User: The target is an ArsR family transcriptional regulator: MTEAINKKDLKQSYKDSPTTAGIYLIANTQTGHKLLASAANAQGVLNRHLFELKFGQHRNKALQQAWNQYGEPAFEFTVLEKVKPDEQNVKAALEKLLETWQQKLRIAHEHSY

The starting antibody Fv, with heavy (HC) and light (LC) chains each numbered sequentially, is: VH: QVQLQESGPGLVKPSETLSLTCTVSGFPVSYFSFHWVRQAPGKGLEWLGVIRSDRSTNYNTPFTSRLTISVDTSKNQFSLKLSSVTAADTAVYYCARGTVFGLSHWGQGTLVTVSS VL: EIVLTQSPDFQSVTPKEKVTITCRASQSILVYLHWYQQKPDQSPKLLIKHAVILVSGIPSRFSGSGSGTDFTLTINSLEAEDAATYYCQQNDRFPWTFGQGTKLEIK

Folding the sequences together gives this model.
Amino acid sequence: MTEAINKKDLKQSYKDSPTTAGIYLIANTQTGHKLLASAANAQGVLNRHLFELKFGQHRNKALQQAWNQYGEPAFEFTVLEKVKPDEQNVKAALEKLLETWQQKLRIAHEHSY
Amino acid sequence: QVQLQESGPGLVKPSETLSLTCTVSGFPVSYFSFHWVRQAPGKGLEWLGVIRSDRSTNYNTPFTSRLTISVDTSKNQFSLKLSSVTAADTAVYYCARGTVFGLSHWGQGTLVTVSS
Amino acid sequence: EIVLTQSPDFQSVTPKEKVTITCRASQSILVYLHWYQQKPDQSPKLLIKHAVILVSGIPSRFSGSGSGTDFTLTINSLEAEDAATYYCQQNDRFPWTFGQGTKLEIK
Repeated sequence: MTEAINKKDLKQSYKDSPTTAGIYLIANTQTGHKLLASAANAQGVLNRHLFELKFGQHRNKALQQAWNQYGEPAFEFTVLEKVKPDEQNVKAALEKLLETWQQKLRIAHEHSY
Repeated sequence: QVQLQESGPGLVKPSETLSLTCTVSGFPVSYFSFHWVRQAPGKGLEWLGVIRSDRSTNYNTPFTSRLTISVDTSKNQFSLKLSSVTAADTAVYYCARGTVFGLSHWGQGTLVTVSS
Repeated sequence: EIVLTQSPDFQSVTPKEKVTITCRASQSILVYLHWYQQKPDQSPKLLIKHAVILVSGIPSRFSGSGSGTDFTLTINSLEAEDAATYYCQQNDRFPWTFGQGTKLEIK
């Protein structure tokens, strides 16, 4: 009983956590190429991207190639905005925030990772 | 830690060429774009131009005939030459590292006075 | 060429108060506006990038907002060390241009 947590309890606990959900950006500061995305744990996903790039096995080939060419100092990893703590529908909030940031940045397809 | 330091003569005679060097430490100069910005005494900031990692340049319009920005990768330096100077070119000259997020790191600046 | 017009040119402010500085671009520059602080006899320092992103190490009392043509730098509770000249700068297109500056002094 005490060692098992069902899926419903995990989902509820996640929704009640301090806000980790947000919009994040990975940017090549020299070329302007960007990866803009949402995540339920924005800082955690950024940390995972960083580890994968350092290991040389990131699944985004263009990002990995740019990382190898320009080096780590040329890249910035940023949480642009978090979902508000009292948000009732985190998924919808993330979709809205992502659309807003896409409009603000107006990232051309050829400058996307 | 990224550091930029301007060097060069503080006094230049009218009609001669102003020549400055920016020494970069903390990373190879070939990784980034580099800019020159100046500030006349008591005035605002004026962007002069940029040299990028592929050696391409853009110069502010008033300077296109007088300004050359170049890089020396063996010394990890980039430089500015401004020909045919007048008293109007008296300013503090800054070198800076460029990004698409603006000018992230600045040198301390060096005052150049154009006077007889 | 994009002209950036700041307002006000000068402001004398009391510590702990909220300060607002505006920058207006002659044409839309989306979010490609950056804010710098320059203290007397010092080089400029980048505070805000892409209109709204606070640079690492800059105090959280600084914030930026706006897009398009109208941008604002806010200092939420002014401290004495914030006495400086503030510049906006665009890099949406060449030539890169700066606003004329806003000087803040402490009463």

Model: All structures and effects here come from comparing computed models, not from measurements.

User: Does changing HC phenylalanine 32 to tyrosine and LC histidine 50 to valine make this a better binder?

Model: Yes, it is predicted to, and this variant becomes the template for further changes. HC Phe32 lies against target Gln30, Pro73 and Ala74, whereas Tyr32 keeps only Pro73. LC His50 grazes target Lys34 and Leu105, while Val50 makes a nonpolar contact with Trp101. The antibody also shifts, so target Gln30 hydrogen-bonds with HC Ser53 and loses its backbone bonds with HC Ser33 and Gly98. Neither change can be credited alone.

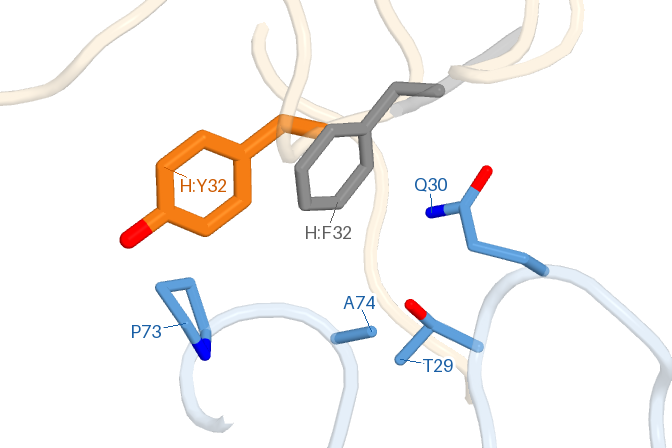
HC phenylalanine 32 to tyrosine, with the old side chain gray, the new one orange, and target Thr29, Gln30, Pro73 and Ala74 blue. Only one of the repeated predictions is pictured each time, with dashes for its possible hydrogen bonds; the text follows the consensus of the predictions, so the two can differ.

User: Suppose HC serine 53 goes to alanine and LC leucine 30 to glutamine. What happens to binding?

Model: It probably weakens greatly, and no reliable complex emerges. In the template, HC Ser53 hydrogen-bonds to target Gln30 and LC Leu30 rests against target Arg106. Losing either the hydroxyl or the nonpolar contact could be responsible.

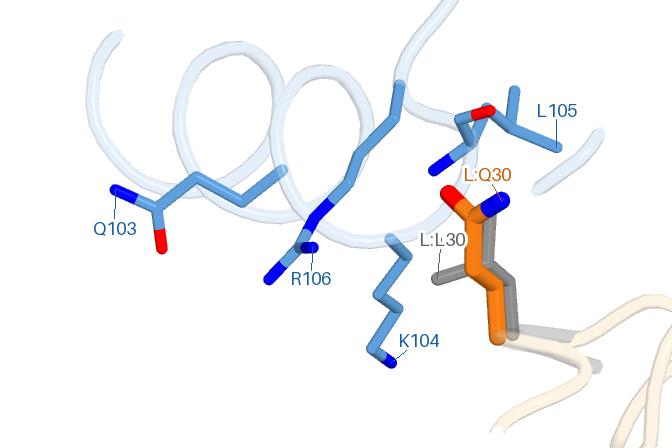
LC leucine 30 to glutamine, near target Lys104, Leu105 and Arg106.

User: Does changing HC threonine 99 to isoleucine and HC phenylalanine 101 to valine render the binder less effective?

Model: Yes, far less effective in the prediction, which cannot settle on a placement. HC Thr99 ordinarily meets target Glu76, and HC Phe101 meets Leu25 on a target strand. Valine may be too short to reach that leucine, though the loss of threonine's polarity could also matter.

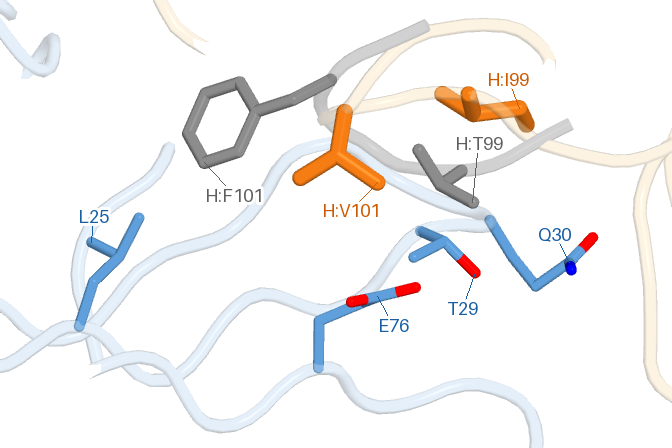
HC threonine 99 to isoleucine and phenylalanine 101 to valine, with target Leu25, Thr29 and Glu76.

User: Which direction does binding move with HC threonine 99 to glycine?

Model: Downward, as modelled. Threonine sits against target Glu76, while glycine only brushes target Thr29. Removing the side chain probably costs packing and may loosen CDR-H3.

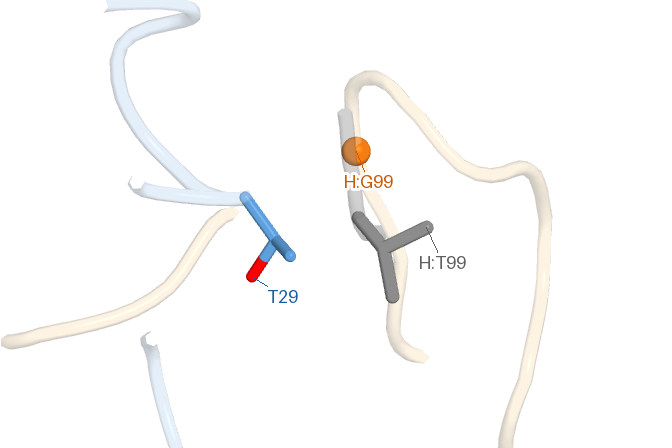
HC threonine 99 to glycine near target Thr29, with the old binder overlaid on the new pose.

User: Does LC valine 52 to tyrosine favour binding or disfavour it?

Model: Neither, the prediction suggests, so the template keeps valine. Both residues contact target Trp101. Tyrosine also reaches target Lys104 and hydrogen-bonds to it, but the added contact brings no evident benefit.

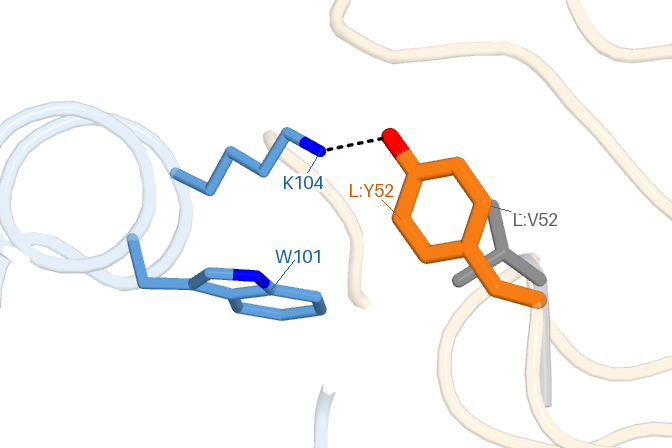
LC valine 52 to tyrosine, beside target Trp101 and Lys104.

User: Does LC lysine 49 to serine make this a better binder?

Model: No, a much worse one is predicted, with no dependable binding pose. This framework lysine only skims target Thr78 in the template, so its contacts do not explain so large a loss.

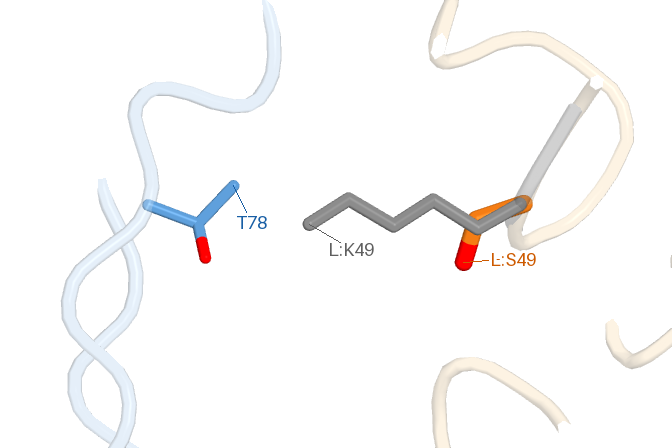
LC lysine 49 to serine, near target Thr78.

User: Suppose HC arginine 52 to lysine, HC serine 53 to lysine and LC leucine 30 to phenylalanine are introduced together. What happens?

Model: Binding is expected to weaken. HC position 52 loses its faint touch on target Gln30, and HC Lys53 trades serine's hydrogen bonds to Gln30 for contact with target Tyr70. HC Val100 also loses its hold on target Ala27 and Glu76. LC Phe30 keeps target Arg106 and adds Lys104, and LC Asp92 gains a salt bridge to Arg106, but these gains apparently cannot offset the HC losses.

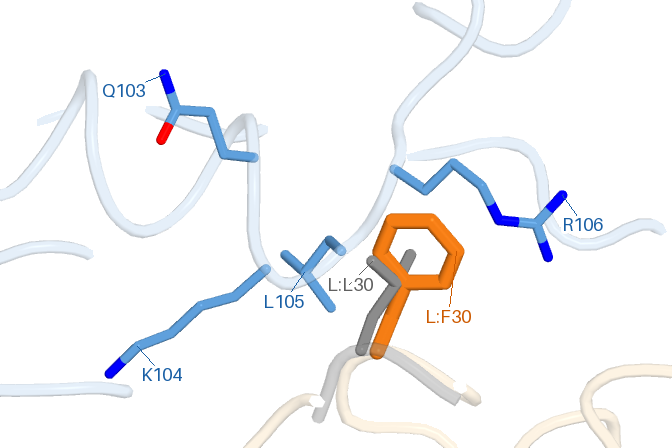
LC leucine 30 to phenylalanine, with target Lys104 and Arg106.

User: Does changing HC tyrosine 31 to lysine, HC threonine 99 to glycine and LC isoleucine 53 to valine render the binder less effective?

Model: No, it is predicted to be more effective, and all three changes enter the template. HC Tyr31 leans on target Pro73, whereas Lys31 lightly touches target Gln30, Gln69, Tyr70 and Ala74. HC Gly99 gives up close contact with target Glu76, and LC Val53 keeps target Leu80 while adding Thr78. Since the glycine is unfavourable alone, one or both of the other changes probably compensate.

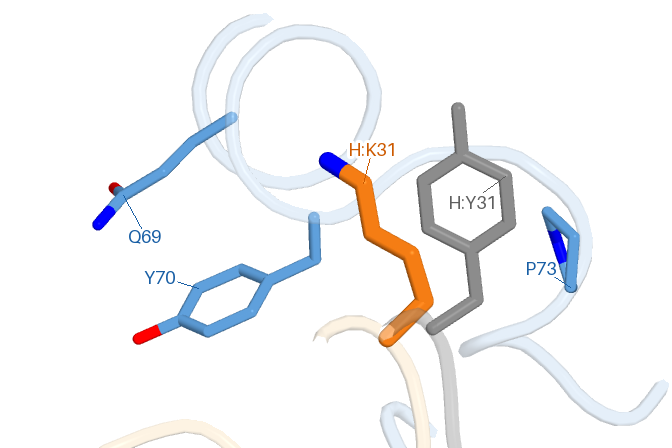
HC tyrosine 31 to lysine, beside target Gln69, Tyr70 and Pro73.

User: Which way does binding move with HC serine 33 to valine?

Model: Upward in the prediction, and the template takes on valine. Serine's hydrogen bond to target Gln30 gives way to packing against both Thr29 and Gln30. HC Lys31 also settles onto target Pro73, although HC Ser53 loses its packing with Gln30 and LC Val53 leaves target Thr78. A small branched side chain seems to fit this target loop better than a hydroxyl does.

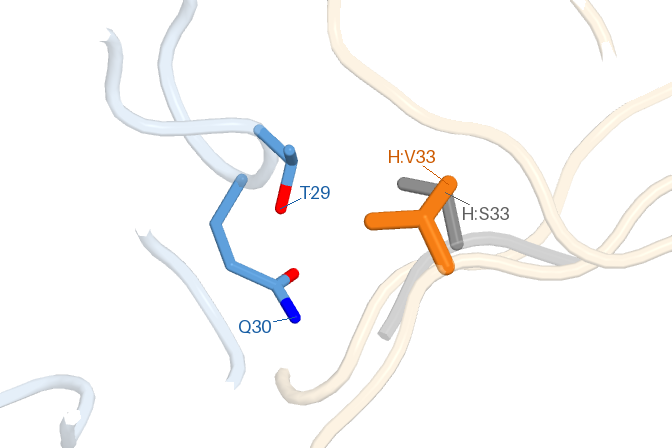
HC serine 33 to valine, with target Thr29 and Gln30.

User: Does combining HC serine 53 to threonine, HC valine 100 to isoleucine and LC valine 50 to glycine favour binding or disfavour it?

Model: It strongly disfavours modelled binding. HC Thr53 still hydrogen-bonds to target Gln30 but lacks serine's backbone bond. LC Gly50 loses valine's contact with target Leu80 and scarcely reaches Trp101. HC Ile100 adds target Thr29 and Lys34, yet HC Lys31 and Val33 lose their packing, suggesting a poorer fit around target Gln30.

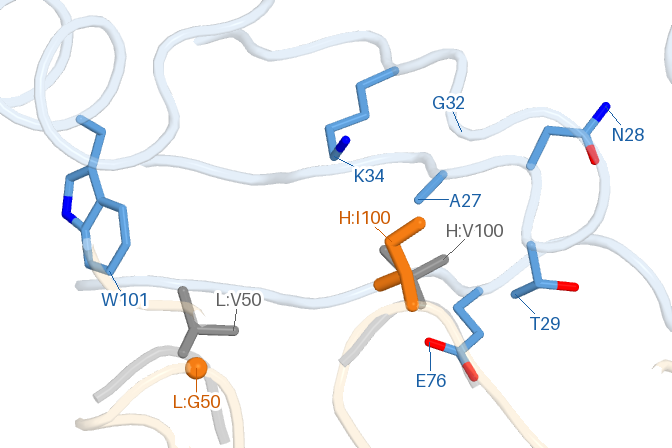
HC valine 100 to isoleucine and LC valine 50 to glycine, with target Ala27, Thr29, Lys34, Glu76 and Trp101.

User: Do HC arginine 52 to asparagine and LC valine 53 to histidine make a better binder?

Model: No, a far worse one by prediction, and its placement is uncertain. In the template, HC Arg52 only grazes target Gln30, while LC Val53 sits against target Leu80. A polar ring may suit that leucine poorly, but the two effects cannot be separated.

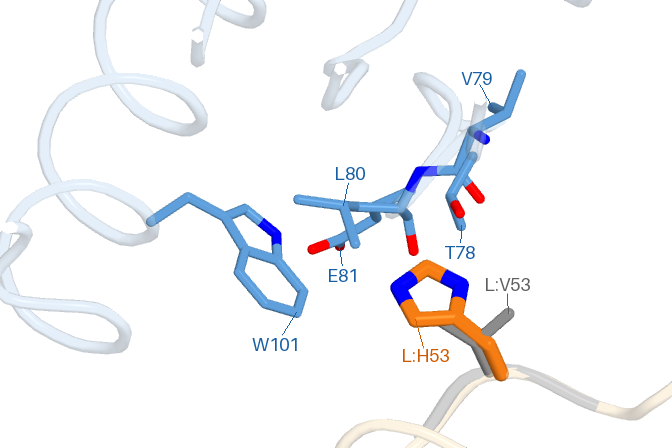
LC valine 53 to histidine, overlaid on the template's pose near target Thr78, Leu80 and Trp101.

User: Suppose the LC has leucine 30 changed to serine, valine 31 to glutamate and tyrosine 32 to phenylalanine. What happens to binding?

Model: It is predicted to fall sharply, leaving no convincing complex. The original CDR-L1 residues cover target Lys104, Leu105 and Arg106 at the end of a helix. LC Tyr32 also touches target Lys34 and hydrogen-bonds to the Leu105 backbone. Phenylalanine lacks the hydroxyl for such a bond, and the other changes remove nonpolar surface, so all three may contribute.

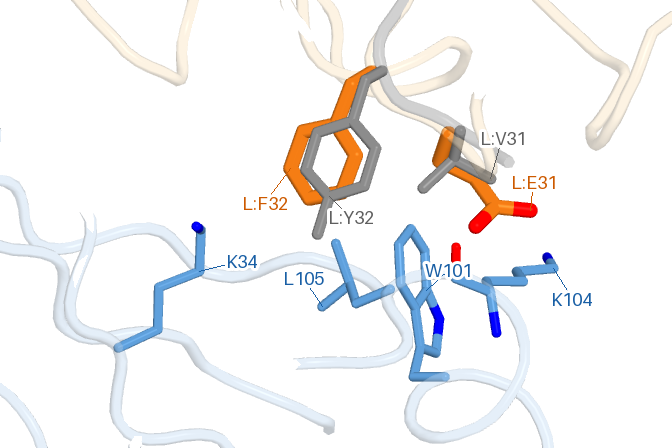
LC valine 31 to glutamate and tyrosine 32 to phenylalanine, overlaid on the template's pose near target Lys34, Lys104 and Leu105.

User: Do LC leucine 30 to isoleucine and LC valine 31 to threonine render the binder less effective?

Model: Yes, much less, as computed. LC Ile30 keeps target Arg106 and adds Lys104 and Leu105, while LC Thr31 retains Lys104 but loses Leu105. A hydroxyl in place of a methyl may be unwelcome beside that leucine, though the contacts hardly account for the size of the drop.

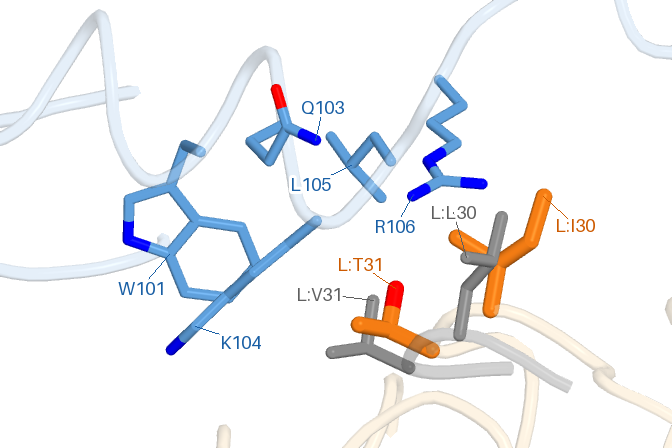
LC leucine 30 to isoleucine and valine 31 to threonine, with target Lys104, Leu105 and Arg106.

User: Which direction does binding move with HC valine 33 to alanine, LC leucine 30 to tyrosine and LC valine 31 to proline?

Model: Steeply downward in the prediction, with no trustworthy pose. Alanine trims the side chain lying against target Thr29 and Gln30. Tyrosine adds bulk beside target Arg106, and proline may distort the loop facing target Lys104 and Leu105. Any of these could hurt.

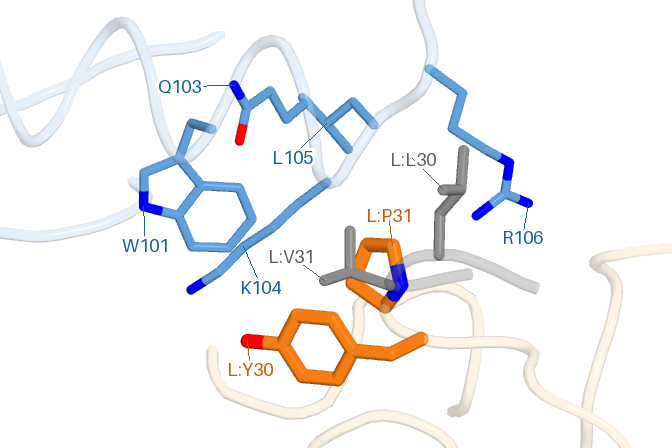
LC leucine 30 to tyrosine and valine 31 to proline, near target Lys104, Leu105 and Arg106.

User: Do HC serine 53 to threonine, HC phenylalanine 101 to lysine and LC valine 52 to tyrosine favour binding or disfavour it?

Model: They are predicted to disfavour it heavily, and the complex is poorly defined. The tyrosine is neutral alone in an earlier template, so suspicion falls on the HC changes. Lysine brings a charge to where phenylalanine meets target Leu25, and threonine may disturb the bonding to target Gln30.

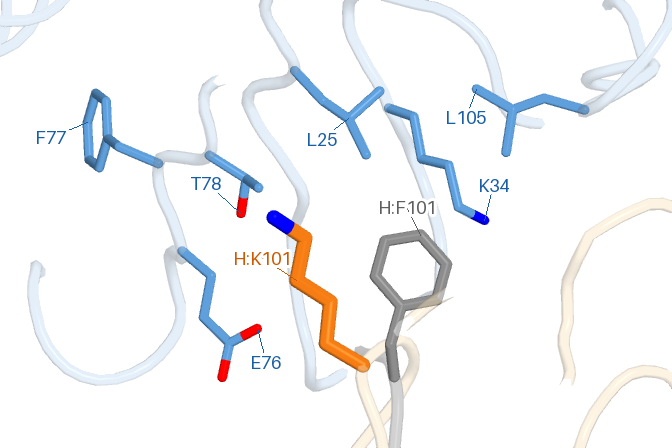
HC phenylalanine 101 to lysine, overlaid on the template's pose near target Leu25, Lys34 and Glu76.

User: Do HC valine 100 to isoleucine and LC valine 50 to alanine make a better binder?

Model: No, predicted binding is about the same, and the template stands. HC Ile100 keeps valine's contact with target Ala27 and backbone hydrogen bond to Glu76, adding Thr29 and Lys34. LC Ala50 gives up target Leu80 and just brushes Trp101, so gains and losses may cancel. The earlier steep loss in a variant with HC Ile100 therefore probably owes more to HC Thr53, LC Gly50 or both.

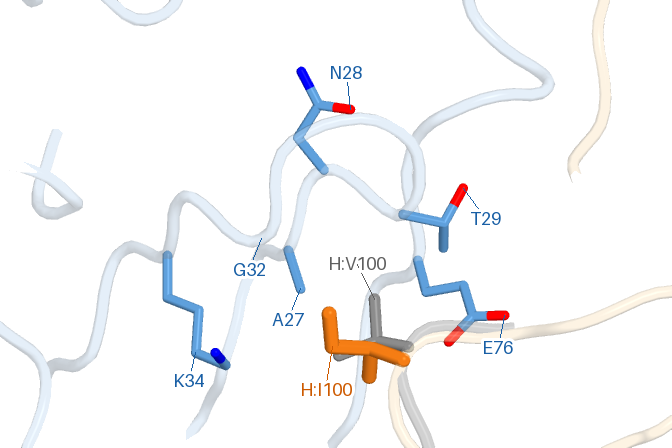
HC valine 100 to isoleucine, with target Ala27, Thr29, Lys34 and Glu76.

User: Suppose the LC has tyrosine 32 changed to leucine, valine 50 to tryptophan and valine 53 to tryptophan. What happens?

Model: Binding is expected to weaken severely, and no clear pose remains. Leucine cannot reproduce tyrosine's hydrogen bond to the target Leu105 backbone. Both valines rest on target Leu80, where two tryptophans may be too crowded.

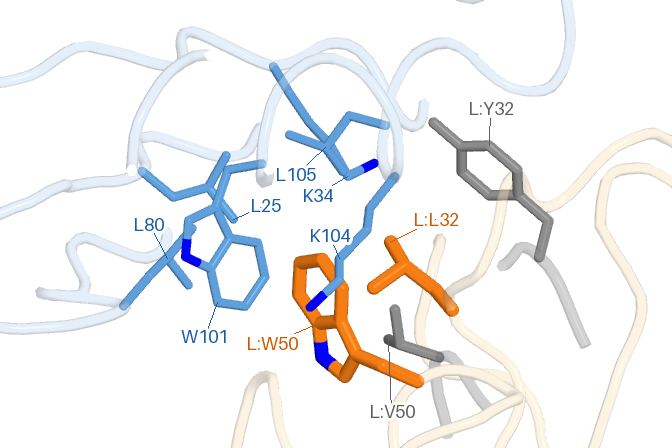
LC tyrosine 32 to leucine and valine 50 to tryptophan, with target Lys34, Leu80, Trp101 and Leu105.

User: Which variant ranks highest overall?

Model: The template carrying HC Lys31, Tyr32, Val33 and Gly99 with LC Val50 and Val53, which is predicted to bind far better than the start. Its sequence is: VH: QVQLQESGPGLVKPSETLSLTCTVSGFPVSKYVFHWVRQAPGKGLEWLGVIRSDRSTNYNTPFTSRLTISVDTSKNQFSLKLSSVTAADTAVYYCARGGVFGLSHWGQGTLVTVSS VL: EIVLTQSPDFQSVTPKEKVTITCRASQSILVYLHWYQQKPDQSPKLLIKVAVVLVSGIPSRFSGSGSGTDFTLTINSLEAEDAATYYCQQNDRFPWTFGQGTKLEIK

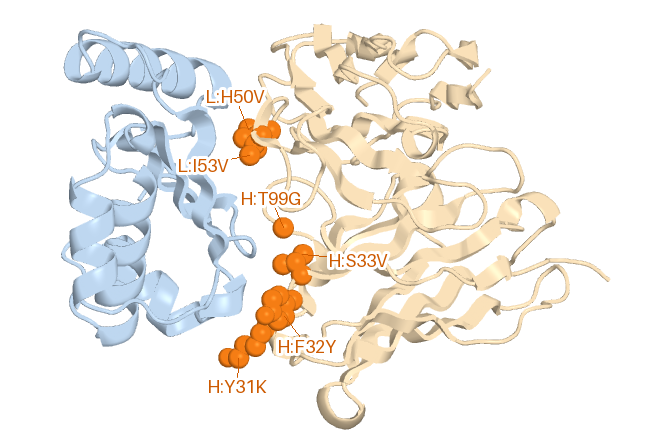
The final complex, with the target pale blue, the binder pale orange and side chains that differ from the start as orange spheres.

User: What does this target want from a binder?

Model: The predictions favour a close fit around target Thr29 and Gln30, with valine at HC 33 for packing and serine at HC 53 for hydrogen bonds, while HC Lys31 and Tyr32 flank target Pro73.

Across the target's strands, they favour nonpolar side chains: HC Phe101 on Leu25, valine or possibly isoleucine at HC 100 on Ala27 with a backbone bond to Glu76, and compact LC Val50 and Val53 on Leu80. Along the target's helix and just past its end, LC Val52 suffices at Trp101, and LC Leu30, Val31 and Tyr32 hold Lys104 to Arg106, with the tyrosine bonding to the backbone.

The predictions argue against replacing LC Lys49 with serine or reworking LC 30 to 32, even conservatively. Charge or a short side chain at HC 101, substitutes for HC Ser53, and large rings facing target Leu80 also look risky, although that evidence comes from combined changes. Extra contacts alone do not ensure better predicted binding.